User: The target is a GRAM domain-containing protein from Streptosporangiaceae.

Target sequence: MDEQELAKIFRDTDLVPAPGESVLHKGVANLWAGPEAVGGRLWLTSRVLVFRSHAVNVQTGVWAWPLEEIVSTAPVNTLGIVPNGLEVVLRNGERVRFVVRKRRAWMQAIQHANG

Starting minibinder: EEEDISLDEFFRRIAKAFYRHGINLAEEFRDEVRRRAEEEDDEEIAFFLATEVLVSFLRSRGLDFLLEERFR

The two are predicted to dock like this:
Amino acid sequence: MDEQELAKIFRDTDLVPAPGESVLHKGVANLWAGPEAVGGRLWLTSRVLVFRSHAVNVQTGVWAWPLEEIVSTAPVNTLGIVPNGLEVVLRNGERVRFVVRKRRAWMQAIQHANG
Amino acid sequence: EEEDISLDEFFRRIAKAFYRHGINLAEEFRDEVRRRAEEEDDEEIAFFLATEVLVSFLRSRGLDFLLEERFR
């Protein structure tokens, strides 16, 4: 049980580590936040997807999406030809778009976490 | 089945996309990325920075419609 590590990931959020919660996947990522692509890191736990921006970015912050709010994921190519985009579809119809490396691994990790 | 691409391949594809739309800005974009990533040693981090630059580069020039071009 990694409560201390998860507490650092969840800092400045309403999330509290749950018993048995673990980090399933992580990596550097960009988040599309309005008109900008914000740099930071993305973590997938057994309960939530969390993005934390780098301190030096124009936009800073922490974003979190509980897995129960995630319906599906899909690849999205930047300019139609750069295979670096990952789209996460939420229950409310909202779409959150990330830039990642190894996007198939991200999609598989999220699918397995929801299954 | 497309895999991750190198930064050089990223630039080649961005240039191709620009060319297809009659846009002669590939050199300027590459130069902007080099300037912004000058102190960055890690190619993976530079790749993510290049994507950040691409978005701001296109938006500041009124070309952000290119970012939406997956509907056909």

All structures and binding outcomes here are computed, not measured.

The first variant makes I5V and L54I. Binder loop residue I5 touches target P83 and hydrogen-bonds through its backbone to R101, while L54, in helix 3, rests against target L79. What is the expected outcome?

Reply: Binding is likely impaired relative to the start. No reliable pose emerges, so contacts cannot explain why even these conservative replacements do poorly. The start remains the best design so far.

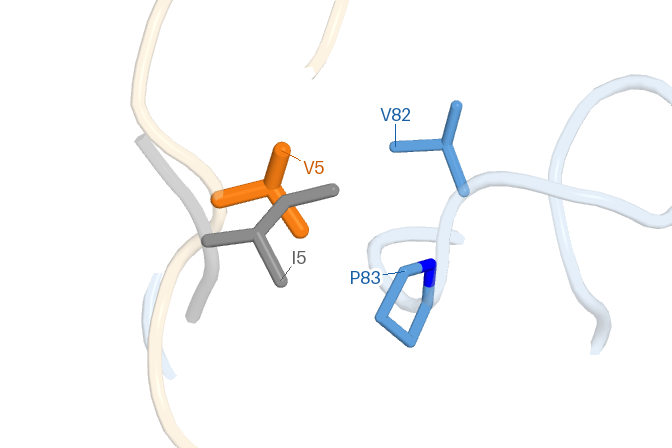
I5V near target V82 and P83, with the old side chain gray, the new one orange and target residues blue. Throughout, dashed lines are the polar contacts of just the one model drawn; some don't hold up in repeat predictions, and the text doesn't count them.

User: Is I5P with F47Y an upgrade or a downgrade? F47, in helix 3, lies against target N84 and R101.

Reply: A predicted upgrade, and both replacements carry forward. P5 keeps the backbone bond to target R101, Y47 hydrogen-bonds to N84, and binder E2 gains a salt bridge with target R103. Proline may steady the loop while tyrosine's hydroxyl supplies a polar partner.

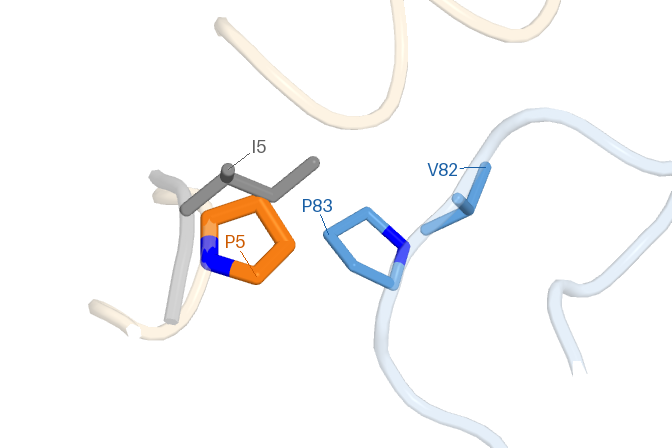
I5P beside target V82 and P83.

User: Do P5W and E52M damage binding? P5 has that backbone bond, and E52, in helix 3, hydrogen-bonds to target N30.

Reply: They do; predicted binding suffers. W5 leans on target R101 and M52 on A37 and G39, but both hydrogen bonds disappear, as does binder D4's hold on target K102. The added nonpolar contact apparently fails to compensate.

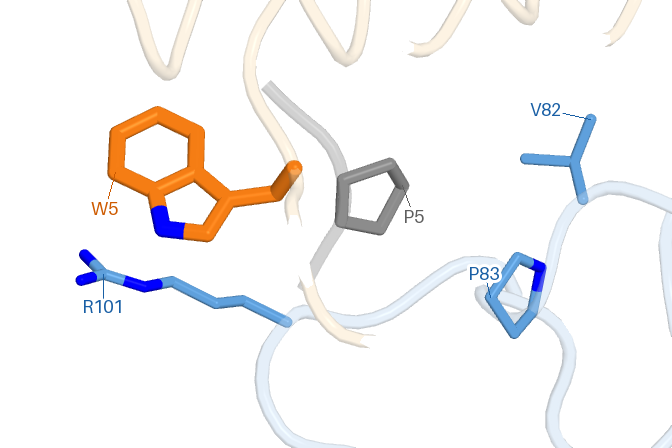
P5W with target V82, P83 and R101.

User: Which way, if any, do E52D and R72K move binding? E52 bonds to target N30, while R72, at the binder's tail, has no lasting contact.

Reply: Downward, in the prediction. D52 only grazes target N30 and A37, and K72 stays free. Aspartate keeps the charge but is probably too short for the hydrogen bond.

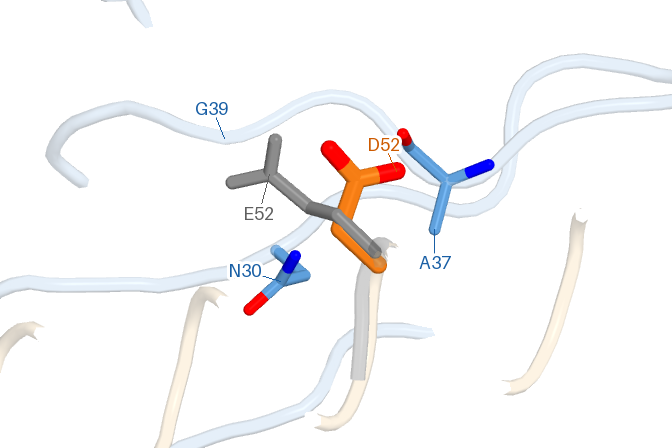
E52D near target N30, A37 and G39.

User: Good or bad: I14N, K16A, R20Y and E44D? In helix 1, I14 touches target L79 and V82, K16 touches I81, and R20 brushes it. In helix 3, E44 meets target R101.

Reply: Very bad for predicted binding, with no dependable pose. A polar asparagine against a hydrophobic patch is a plausible cause, but any of these replacements could contribute.

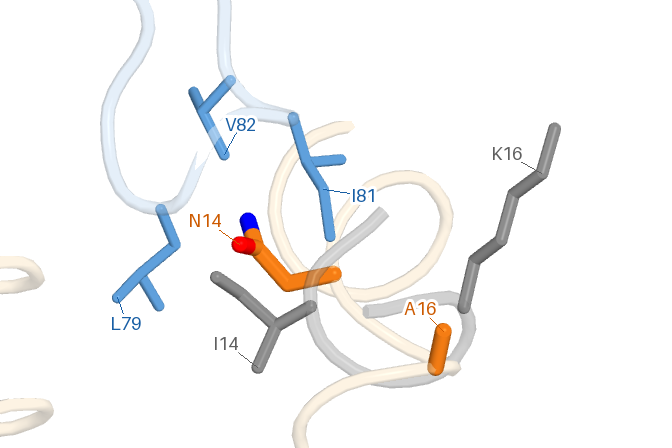
I14N and K16A beside target L79, I81 and V82.

User: What is expected of F71K with R72Q? In the tail, F71 just skims target G80, and R72 is free.

Reply: Binding is likely comparable to the best design so far, which stays unchanged. Neither new residue holds a steady contact, though binder R70 gains a salt bridge with target E87. These positions seem to contribute little at this stage.

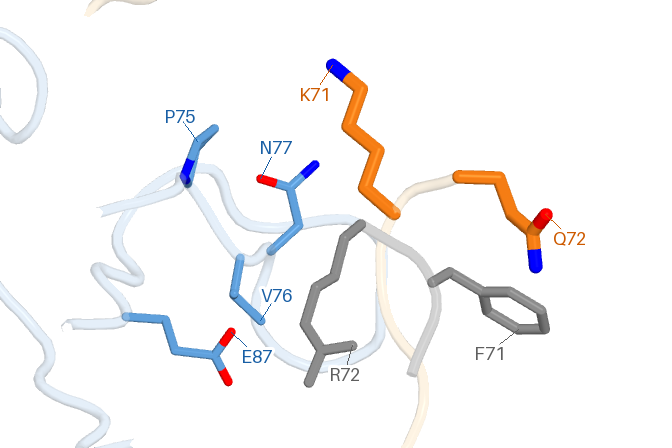
F71K and R72Q near target P75, V76, N77 and E87.

User: Are R13I and F48W an upgrade or a downgrade? R13, in helix 1, covers target I81, V82 and P83 and hydrogen-bonds to I81's backbone. F48, in helix 3, nestles among target V28, A29, N30, V99, V100 and R101.

Reply: A large predicted downgrade. I13 loses the hydrogen bond and target P83. W48 touches target V28, G39 and H54 and bonds to N30 through its backbone, but leaves V99 through R101, perhaps because the larger ring does not fit. Binder I14 also loses its hydrophobic contacts.

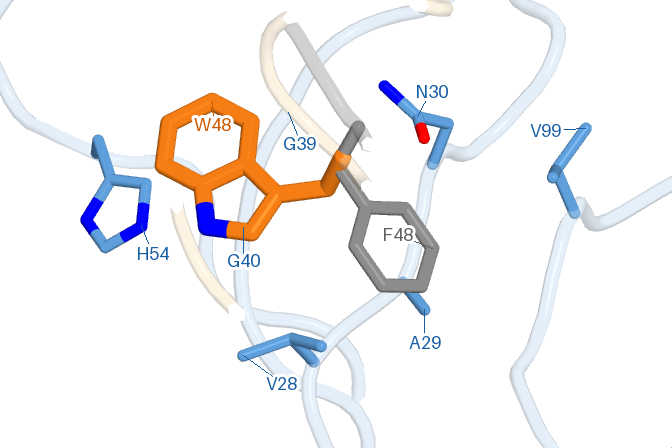
F48W amid target V28, A29, N30, G39, G40, H54 and V99.

User: Do R13H and E52N harm binding? They replace the arginine bonded to target I81 and the glutamate bonded to N30.

Reply: They do; computed binding weakens. H13 still covers target I81 through P83, but N52 hardly reaches N30, A37 or G39. Losing both hydrogen bonds may explain it, along with binder V55 slipping off target E36 and A37.

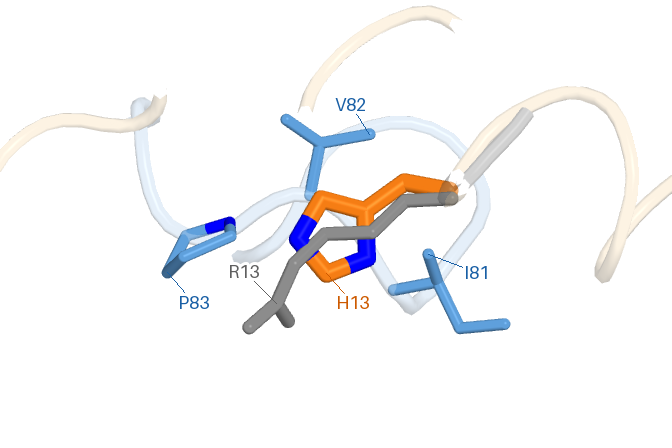
R13H against target I81, V82 and P83.

User: Where do F48L and R72Q take binding? F48 spans target V28 through N30 and V99 through R101, and R72 has no stable partner.

Reply: Sharply downward, the prediction says. L48 retains only target V28 and A29, and Q72 stays free. Since R72Q appeared harmless alongside F71K, leucine is the likelier cause, perhaps fitting the site poorly.

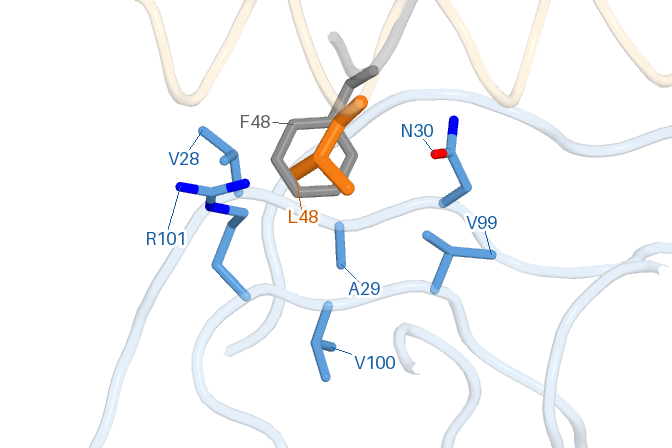
F48L with target V28 through N30 and V99 through R101.

User: Good or bad: E2D with F48I? E2, near the binder's N-terminus, touches target P83 and forms a salt bridge with R103, while F48 spans the same site.

Reply: Bad for modelled binding. The shorter D2 loses its bridge. I48 keeps target V28 through N30, with a backbone bond to N30, but misses V99 through R101. Either loss could matter.

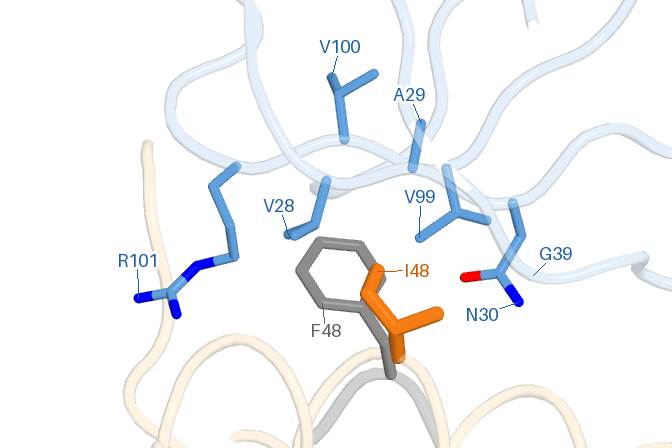
F48I with target V28 through N30, G39 and V99 through R101.

User: What is the outlook for R13Y with L66I? R13 bonds to and covers the target's I81 loop, and L66, in helix 4, scarcely reaches target L79.

Reply: Binding is likely improved, and both replacements are kept. Y13 lies across target I81, V82 and P83 without the hydrogen bond, and I66 settles against L79. Binder T51 gains a hydrogen bond to target N30, and binder R70 engages target W32 and L79. A broad ring and a snugger aliphatic contact plausibly suit this hydrophobic loop.

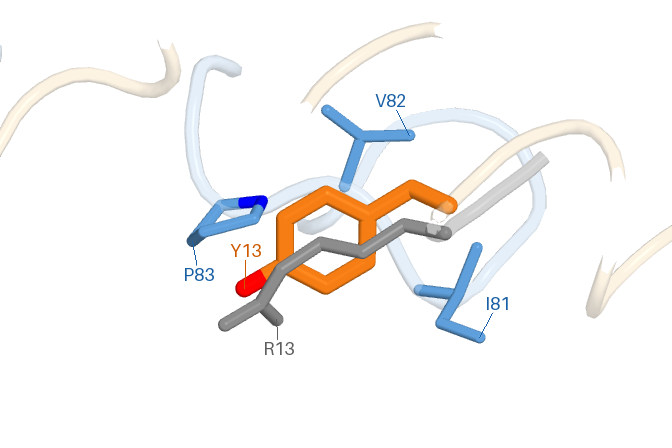
R13Y against target I81, V82 and P83.

User: Are R59K and R70N an upgrade or a downgrade? R59, in helix 3, bonds to target P35's backbone and forms a salt bridge with E36. R70, in the tail, touches target W32 and L79, pairing backbones with L79.

Reply: An expected upgrade, giving a new best design so far. K59 keeps the bridge and rests on target P35. N70 keeps both neighbors and hydrogen-bonds to target L79's backbone, while binder F71 pairs backbones with target N77. The gain may come from a better-seated tail.

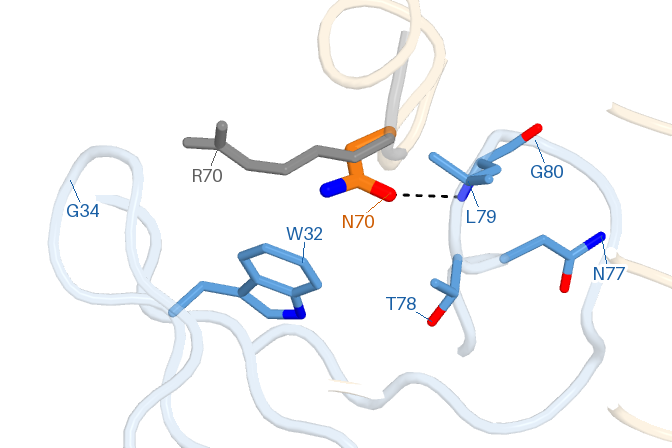
R70N among target W32, G34 and N77 through G80.

User: Do D4Q, R20N, E52K and I66R damage binding? Loop residue D4 has a salt bridge with target R101 and a bond to K102's backbone. R20 is free, E52 now only grazes target N30, A37 and G39, and I66 touches L79.

Reply: They do; predicted binding suffers badly. Q4 merely touches target R101, N20 stays free, K52 meets A37, and R66 largely leaves L79. Removing an acid beside basic residues and placing a charge beside leucine are both plausible causes.

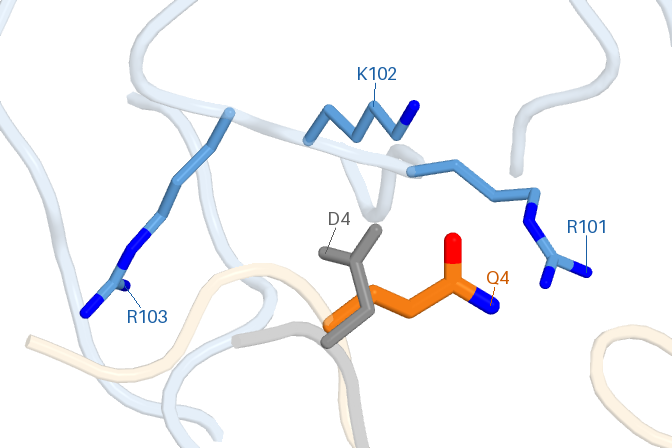
D4Q near target R101, K102 and R103.

User: Which way do E3D and F48A move binding? Loop residue E3 has no steady partner, while F48 fills its site and bonds through its backbone to target N30.

Reply: Neither way; predicted binding stays about level, and the variant is not adopted. A48 keeps only the backbone bond, while D3 forms salt bridges with target R103 and R104. These may offset the missing ring, but the contacts do not settle why alanine is tolerated here when larger substitutes accompanied earlier declines.

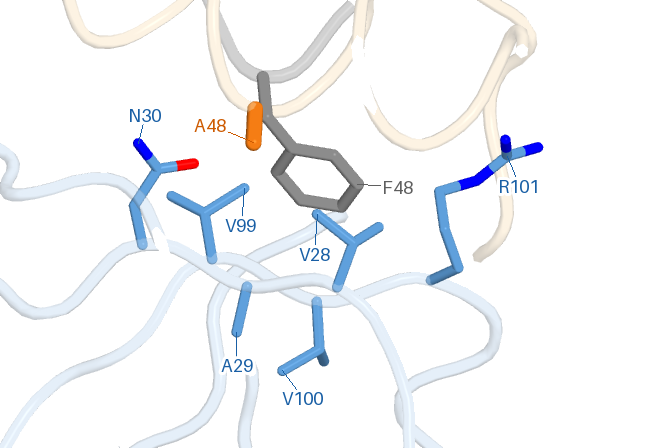
F48A with target V28 through N30 and V99 through R101.

User: Good or bad: P5Y with A17L? P5 touches target P83 and bonds to R101, while A17, in helix 1, brushes target L79 and I81.

Reply: Very bad, as modelled. Y5 touches target P83 and N84, and L17 meets L79, but binder I66 loses that contact. As with P5W, the bonds to target R101 and K102 vanish, suggesting that a bulky ring displaces the binder's loop.

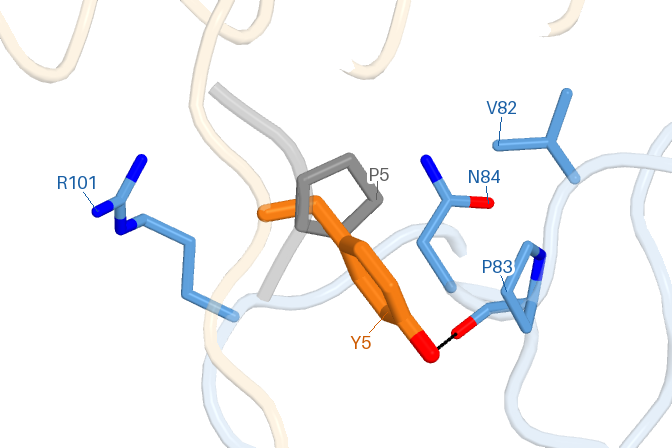
P5Y near target V82, P83, N84 and R101.

User: What is expected of Y47F with E69D? Y47 hydrogen-bonds to target N84 and touches R101. E69, in helix 4, touches target L79 and pairs backbones with G80.

Reply: Binding is likely impaired. Both new residues stay against their neighbors, but the bonds to target N84 and G80 are gone. This fits a useful role for tyrosine's hydroxyl, without isolating it.

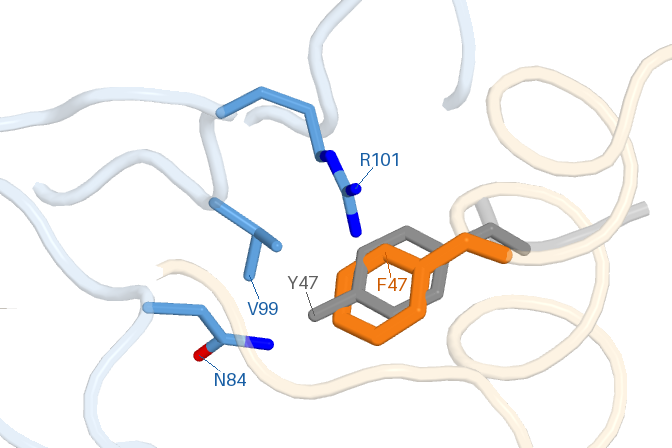
Y47F beside target N84, V99 and R101.

User: Are E2P, T51V, V55P and R72Q an upgrade or a downgrade? E2 has its salt bridge with target R103. In helix 3, T51 bonds to target N30, and both T51 and V55 touch target W32. R72 is free.

Reply: A predicted upgrade, and all are carried forward. P2 makes no steady contact, but binder E1 takes over the bridge. V51 touches target N30 and V99, P55 spreads over W32, E36 and A37, and Q72 pairs backbones with N77. Better nonpolar fit and tail anchoring may outweigh the lost hydrogen bond and proline's usual cost in a helix.

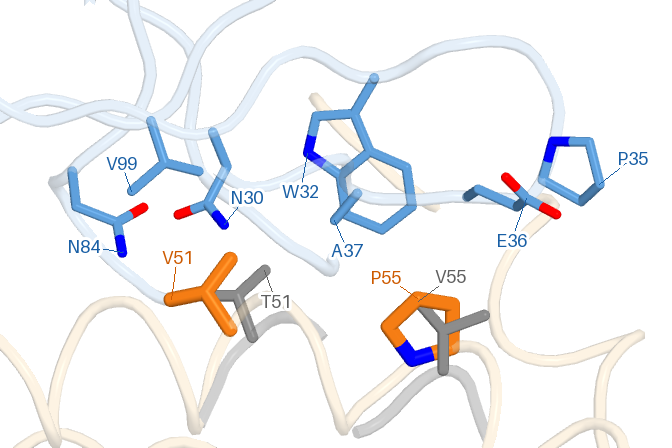
T51V and V55P near target N30, W32, P35, E36, A37, N84 and V99.

User: Do K16R and E69A hurt binding? K16 lies against target I81, and E69 now only skims L79 and G80.

Reply: They don't; computed binding is stable, and neither is adopted. R16 and A69 make much the same contacts as before. Binder D4 gains a salt bridge with target R101 while binder E1 loses its own with R103, perhaps an even trade.

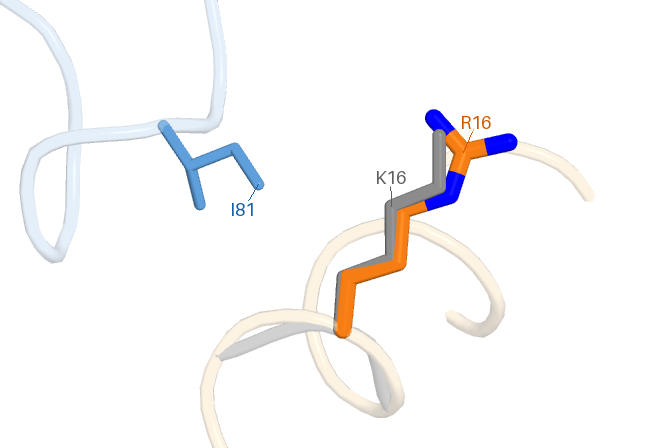
K16R beside target I81.

User: Which design is best overall, and what does this target want?

Reply: The best carries E2P, I5P, R13Y, F47Y, T51V, V55P, R59K, L66I, R70N and R72Q. It is predicted to bind far better than the start, with a confidently modelled interface.

Final sequence: EPEDPSLDEFFRYIAKAFYRHGINLAEEFRDEVRRRAEEEDDEEIAYFLAVEVLPSFLKSRGLDFILEENFQ

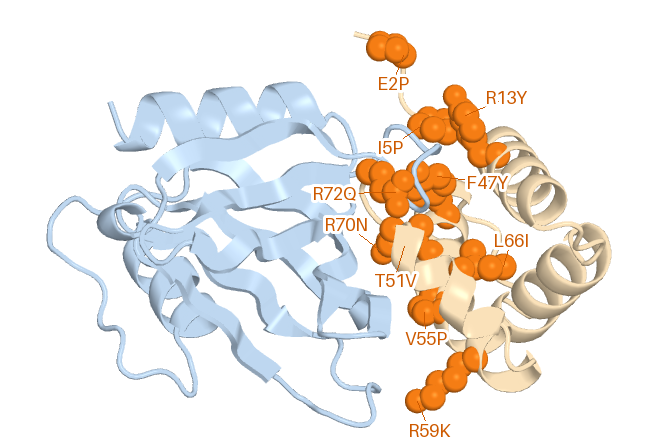
The final complex, with the target pale blue, the binder pale orange and side chains changed from the start as orange spheres.

The predictions favor hydrophobic cover for the target's L79 through P83 loop, supplied by binder F10, Y13, A17, L54 and I66. Along helix 3, they favor Y47 for bonding to target N84, F48 between target V28 and V99, and compact nonpolar residues at 51 and 55 near target V99 and W32. They also favor an acidic N-terminal loop, including D4 and held by P5, against target R101 through R103, and a tail that hydrogen-bonds to the backbone of target N77 and L79.

They disfavor variants with bulky rings at binder position 5, leucine, isoleucine or tryptophan at 48, polar or charged residues at 14 and 66, or replacements of E52. Every replacement came with others, so these preferences remain inferences.